A minibinder against Deinococcus dihydroneopterin aldolase

The starting design is a 79-residue minibinder that lays its second and third helices against dihydroneopterin aldolase from Deinococcus.

Target sequence: MTSRVVLEGLEFHARHGVYDTEAVLGARFVVDAELHYDFAGLPDDLARAVNYAAVYDAIRDEVTGRRHNLIEVLTDRIARRLLCDQPTLERVVVRVHKPFAPLPGVFRDVYAELELRQDTARA

Starting design: GLTEDLIKLFNEDTGDVDKEEVKEFKKLFLKEVKEMLEHFKDFEYSDEYREKILKRQRARFIDEFKSYFRNKKEEKKRR

Predicted structure:
Amino acid sequence: MTSRVVLEGLEFHARHGVYDTEAVLGARFVVDAELHYDFAGLPDDLARAVNYAAVYDAIRDEVTGRRHNLIEVLTDRIARRLLCDQPTLERVVVRVHKPFAPLPGVFRDVYAELELRQDTARA
Amino acid sequence: GLTEDLIKLFNEDTGDVDKEEVKEFKKLFLKEVKEMLEHFKDFEYSDEYREKILKRQRARFIDEFKSYFRNKKEEKKRR
């Protein structure tokens, strides 16, 4: 049995990417985070639940902090940060979207997705 | 053209847009779009598809400028 809380569609402005326009102008990034932990039957106790306000703050800090060339790296850092901050999590799925990635084509979206388990993050 | 459209957009959206900053961003953006399109020369693209690519690049530019100035407003509030 699995349960999750999802933060979906978190929008940020950041300068990730390899192009000069990205470094100077920045772009809109969208983050989704699935927080997987067993909360079926959980008592109504904040100490036992994953604090998704803290999760949001951690995501914001990672996205708006150090610039990365690759959204894959940002996705990995967010996932690892969340597992580190929230030992209760069994696993996370993080998606970092770059809807206006600088590609010469017509498309709806570009994103990186990473699933990371708590035991794998420590390895 | 694109420069005039950007100035109108920014004046409508923020009101406090630095004209020289917009000019520099447009210059950099157009340079990057040209370089990107050189990698994908006329080879295999119809004129119609190329026009769609350019329209998307205009939309990208507008989205990035809106995102940039909203972020500047948010940073001012936090400081």

Binder helix 2 touches a target helix at T21, V24 and L25, and a target loop at P102 to P104. Binder helix 3 follows that loop, from P99 to F107, and reaches the target's strand residues H13, A27 and R28. Every structure and outcome here is computed rather than measured.

Design 1. In the binder, E32 of helix 2 touches target T21, and R60 of helix 3 lies against target F100 and P102. How does E32P/R60K compare in affinity with the starting design? Prediction: It falls short, and no reliable pose emerges. Proline may disrupt the helix, but its effect cannot be separated from lysine's.

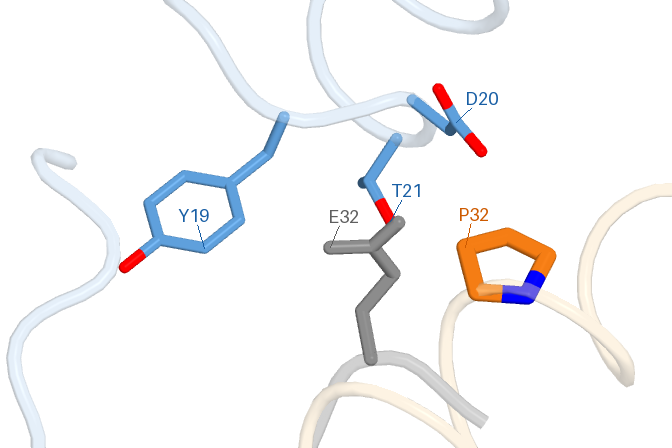
E32P near target Y19, D20 and T21, with the old side chain gray, the new one orange and target residues blue. Only one of the repeated predictions is pictured each time, with dashes for its possible hydrogen bonds; the text follows the consensus of the predictions, so the two can differ.

Design 2. Binder Y68, in helix 3, rests on target L25. Rank Y68F against the running best: which binds more strongly? Prediction: The variant appears stronger and becomes the running best. F68 still meets target L25, while binder E35 gains contact with target Y19 and binder E75 forms a salt bridge with target R15. A ring without the hydroxyl may better suit its nonpolar neighbor.

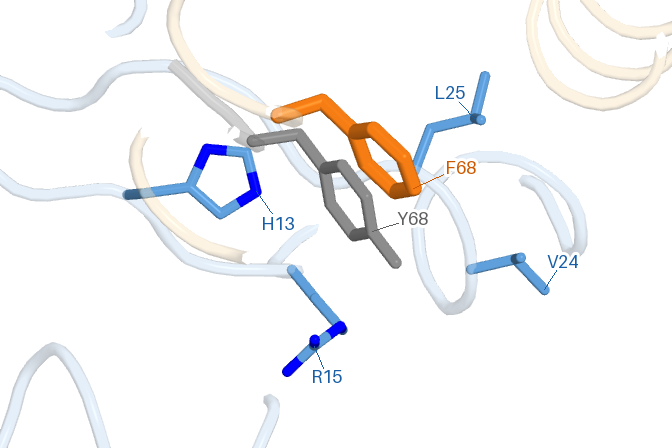
Y68F beside target H13, R15, V24 and L25.

Design 3. Binder S67, in helix 3, hydrogen-bonds to target H13. Does S67L make a better or a worse binder? Prediction: A far worse one, with no dependable placement on the target. Leucine adds bulk and gives up the hydrogen bond, a trade that this version of the interface apparently cannot absorb.

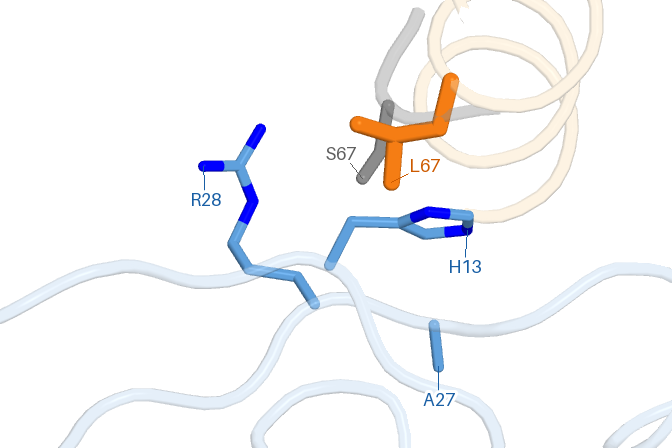
S67L beside target H13, A27 and R28.

Design 4. Binder M36, in helix 2, covers target P102 to P104. Binder Y49, in helix 3, touches target V106 and hydrogen-bonds to its backbone. How does M36F/Y49F fare against the running best? Prediction: It fares far worse, and its pose is uncertain. A rigid ring at 36 may crowd the loop, or the missing hydroxyl at 49 may cost an anchor.

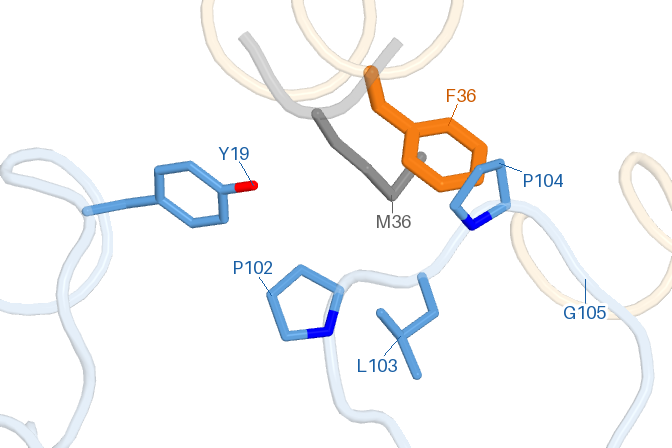
M36F, laid onto the earlier design's pose, near target Y19 and P102 to G105.

Design 5. Binder I53, in helix 3, sits against target P104 and G105, and binder S67 bonds to target H13. Does the binder bind better with I53A/S67Y? Prediction: No, far worse. No convincing complex forms. Alanine may leave a gap over the loop, or tyrosine may be too large beside the strands.

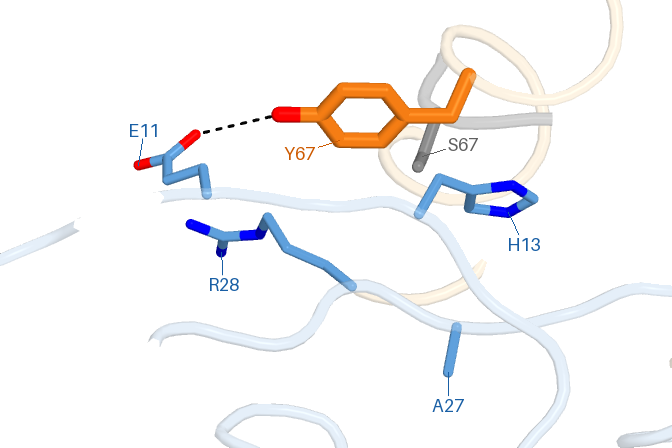
S67Y near target E11, H13, A27 and R28.

Design 6. Binder F40, in helix 2, touches target L103 and P104, and binder I53 touches target P104 and G105. Is binding with F40I/I53A stronger or weaker? Prediction: Weaker, with no clear binding position. Shrinking both side chains may leave too little nonpolar surface against target P104.

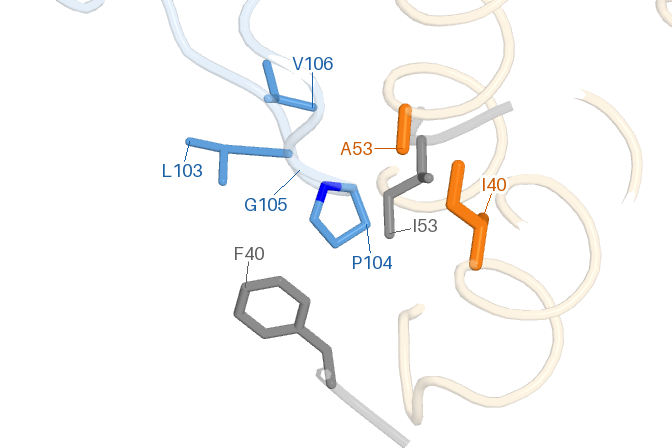
F40I and I53A beside target L103 to V106.

Design 7. Binder I53 meets target P104 and G105, while binder F68 meets target L25. How does I53R/F68I compare in affinity with the running best? Prediction: It falls far short and cannot be placed reliably. A charge against the nonpolar loop could be responsible, as could losing the ring at 68.

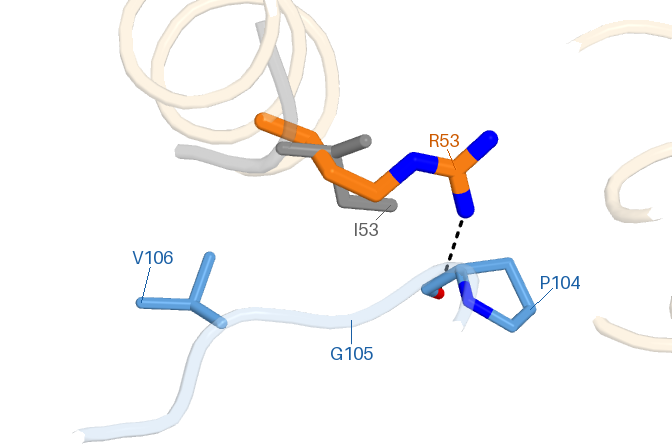
I53R beside target P104, G105 and V106.

Design 8. Binder E32 touches target T21 near the like-charged target E22, and binder R60 lies on target F100 and P102. Which binds more strongly, E32A/R60Q or the running best? Prediction: The running best, by a wide margin. The variant's pose is unresolved. Any relief of charge repulsion seems outweighed by what the shorter side chains give up.

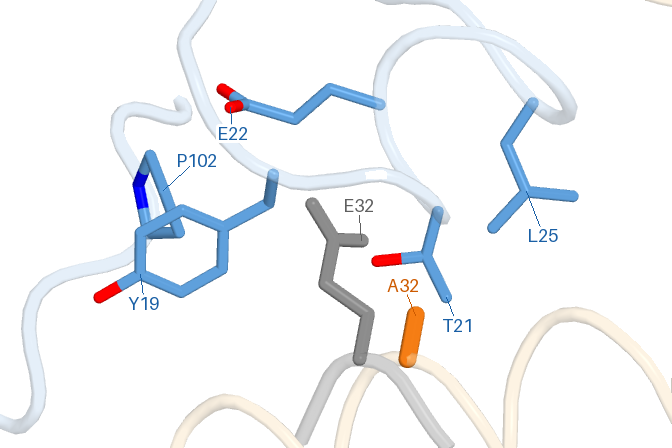
E32A near target Y19, T21, E22, L25 and P102.

Design 9. Binder F25, in helix 2, touches target L25, and binder R60 touches target F100 and P102. Does F25M/R60K make a better or a worse binder? Prediction: A far worse one, without a trustworthy pose. The edits preserve nonpolar character and charge, respectively, but each removes a flat group that may matter for fit.

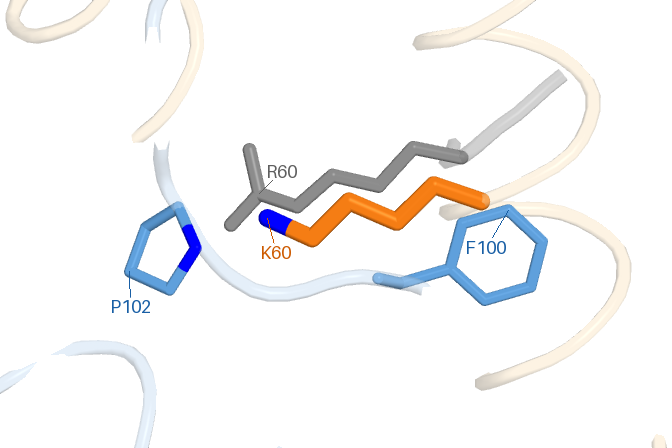
R60K beside target F100 and P102.

Design 10. Binder H39, in helix 2, leans on target Y19, and binder S67 bonds to target H13. How does H39D/S67L fare against the running best? Prediction: It fares better, and both edits are kept. D39 hydrogen-bonds to target Y19, and L67 nestles against target H13 and R28. Only H39D separates this from design 3, so the new bond may steady an arrangement in which leucine fits.

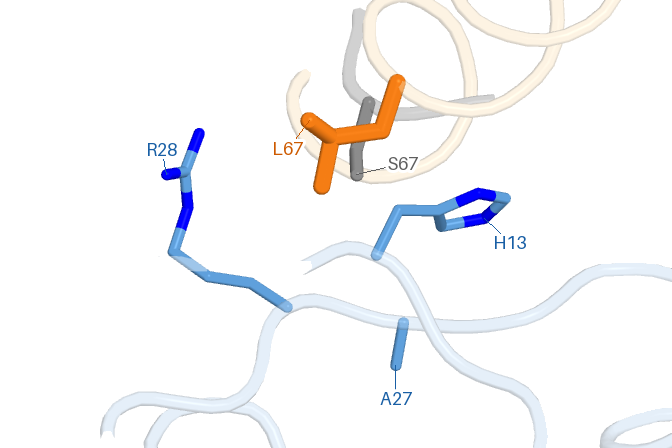
S67L with target H13, A27 and R28.

Design 11. In binder helix 3, K52 grazes target V106 and E64 touches target A27. Does the binder bind better with K52R/E64M? Prediction: Yes, and the pair is carried forward. R52 makes fuller contact with target V106, and M64 meets target L25. Binder D63 gains packing against target R28, while binder F29 leaves target L25. Better coverage of nonpolar surface by either edit may explain the gain.

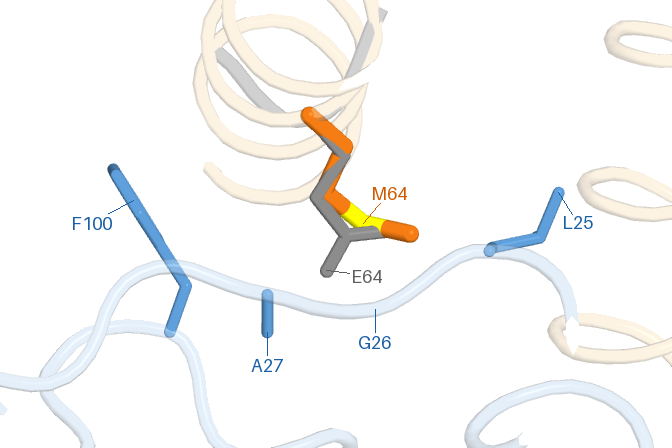
E64M near target L25, G26, A27 and F100.

Design 12. Binder F40 touches target L103 and P104, and binder N71, in helix 3, hydrogen-bonds to target H13. Is binding with F40I/N71E stronger or weaker? Prediction: Stronger, making this the running best. I40 retains target P104, while E71 still touches target H13 and forms a salt bridge with target R15. Binder L28 reaches target D20 and T21, and binder R60 bonds to T21, though binder D39 loses its bond to target Y19. The new charge pair plausibly helps, but neither edit is tested alone.

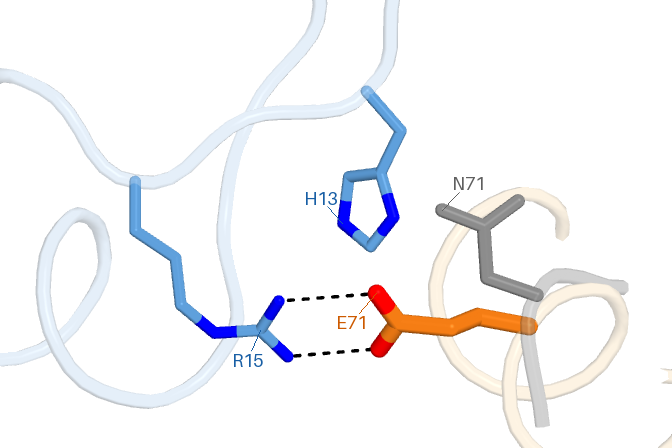
N71E beside target H13 and R15.

Design 13. Binder F29, in helix 2, only brushes target T21, and R79, at the binder's tail, has no lasting target contact. How does F29A/R79Q compare in affinity with the running best? Prediction: It falls short. Contacts at the edited sites are unchanged and do not explain this. Binder L28 loses target D20 and T21, and binder M36 loses target P102, so F29 may help position helix 2.

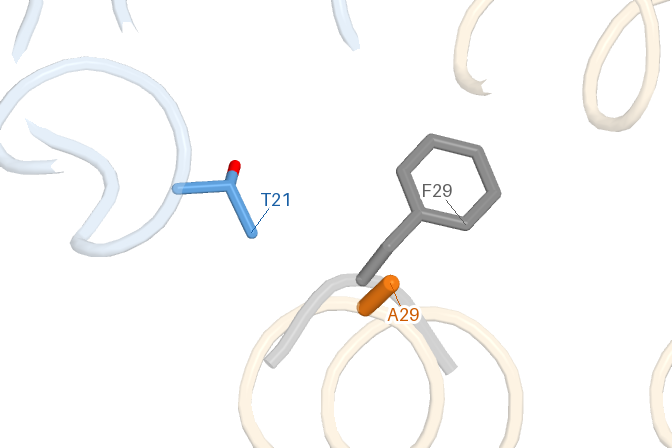
F29A near target T21.

Design 14. Binder Q57, in helix 3, skims target L103. Binder R60 lies on target F100 and P102 and hydrogen-bonds to target T21 and the F100 backbone. Which binds more strongly, Q57M/R60N or the running best? Prediction: The running best. M57 makes no stable contact, and N60 keeps only the packing against target F100. Helix 2 gains some contacts and loses others. Asparagine is probably too short to bridge the target's helix and loop, though Q57M may contribute.

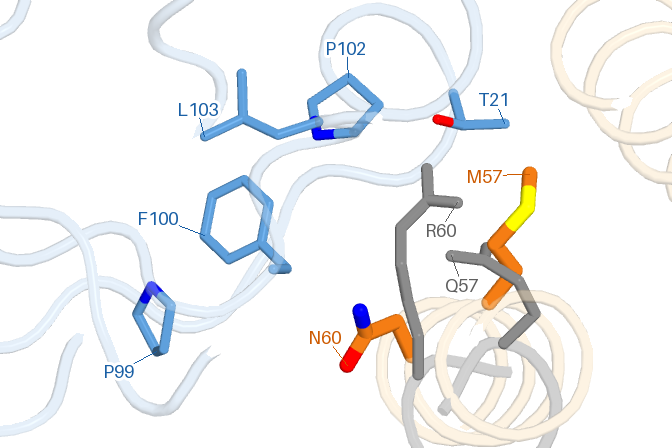
Q57M and R60N near target T21, P99, F100, P102 and L103.

Design 15. Binder E32 touches and hydrogen-bonds to target T21. Does E32F make a better or a worse binder? Prediction: A worse one. F32 contacts target T21 and P102 but cannot make the bond, suggesting that a polar partner for the threonine is worth more here than added packing.

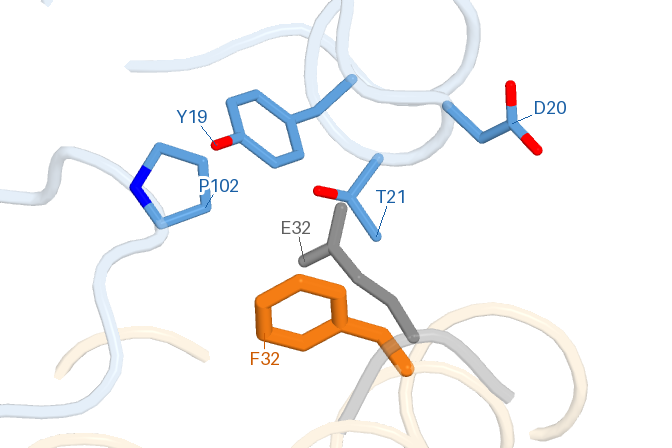
E32F near target Y19, D20, T21 and P102.

Design 16. Binder R56, in helix 3, hydrogen-bonds to the backbone of target P99 and F107. Binder E71 touches target H13 and pairs with target R15. How does R56I/E71Y fare against the running best? Prediction: It fares far worse, with no well-defined pose. Isoleucine cannot make those bonds, nor tyrosine the salt bridge, and either loss could explain the drop.

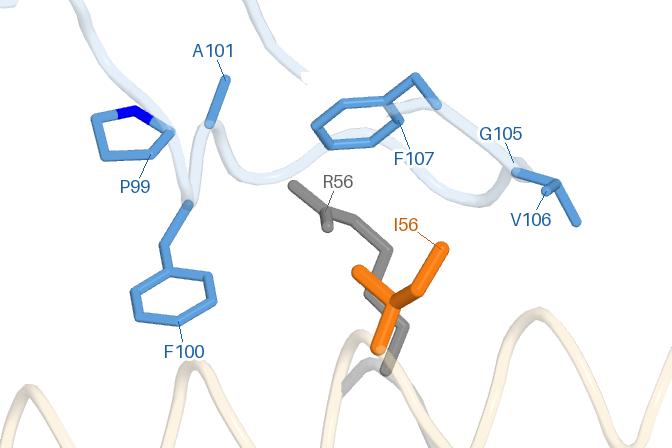
R56I near target P99 to A101 and G105 to F107.

The overall best is design 12, carrying H39D/F40I/K52R/E64M/S67L/Y68F/N71E. It is predicted to bind far better than the starting design, with a confidently modelled interface.

Final design: GLTEDLIKLFNEDTGDVDKEEVKEFKKLFLKEVKEMLEDIKDFEYSDEYRERILKRQRARFIDMFKLFFREKKEEKKRR

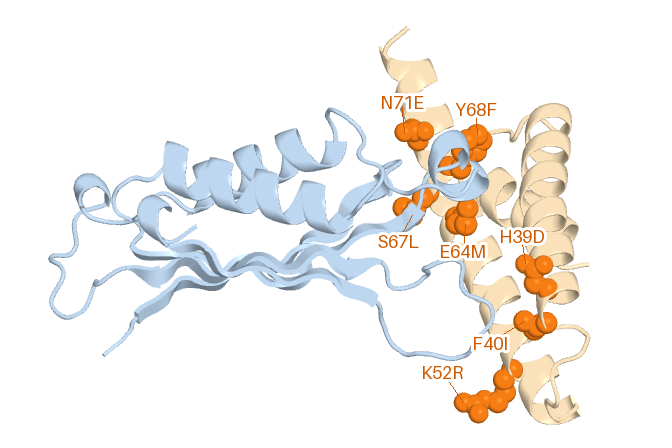
The final complex, with the target pale blue, the binder pale orange and side chains that differ from the start as orange spheres.

The predictions favor nonpolar cover over two target patches: binder F25, L28, M64 and F68 around target L25, and binder M36, I40 and I53 around target P104. Along the target loop, they favor long side chains that hydrogen-bond to its backbone, as binder Y49, R56 and R60 do, with binder R52 resting on target V106. Acidic binder residues suit the polar sites: E32 at target T21, D63 at target R28 and E71 at target R15.

The predictions disfavor an aromatic ring at binder position 32, and favor leucine at 67 only alongside D39. They also caution against replacing binder I53 or R60 and, on thinner evidence, F25, F29, M36, Y49 or R56, although each of these is changed only together with another residue.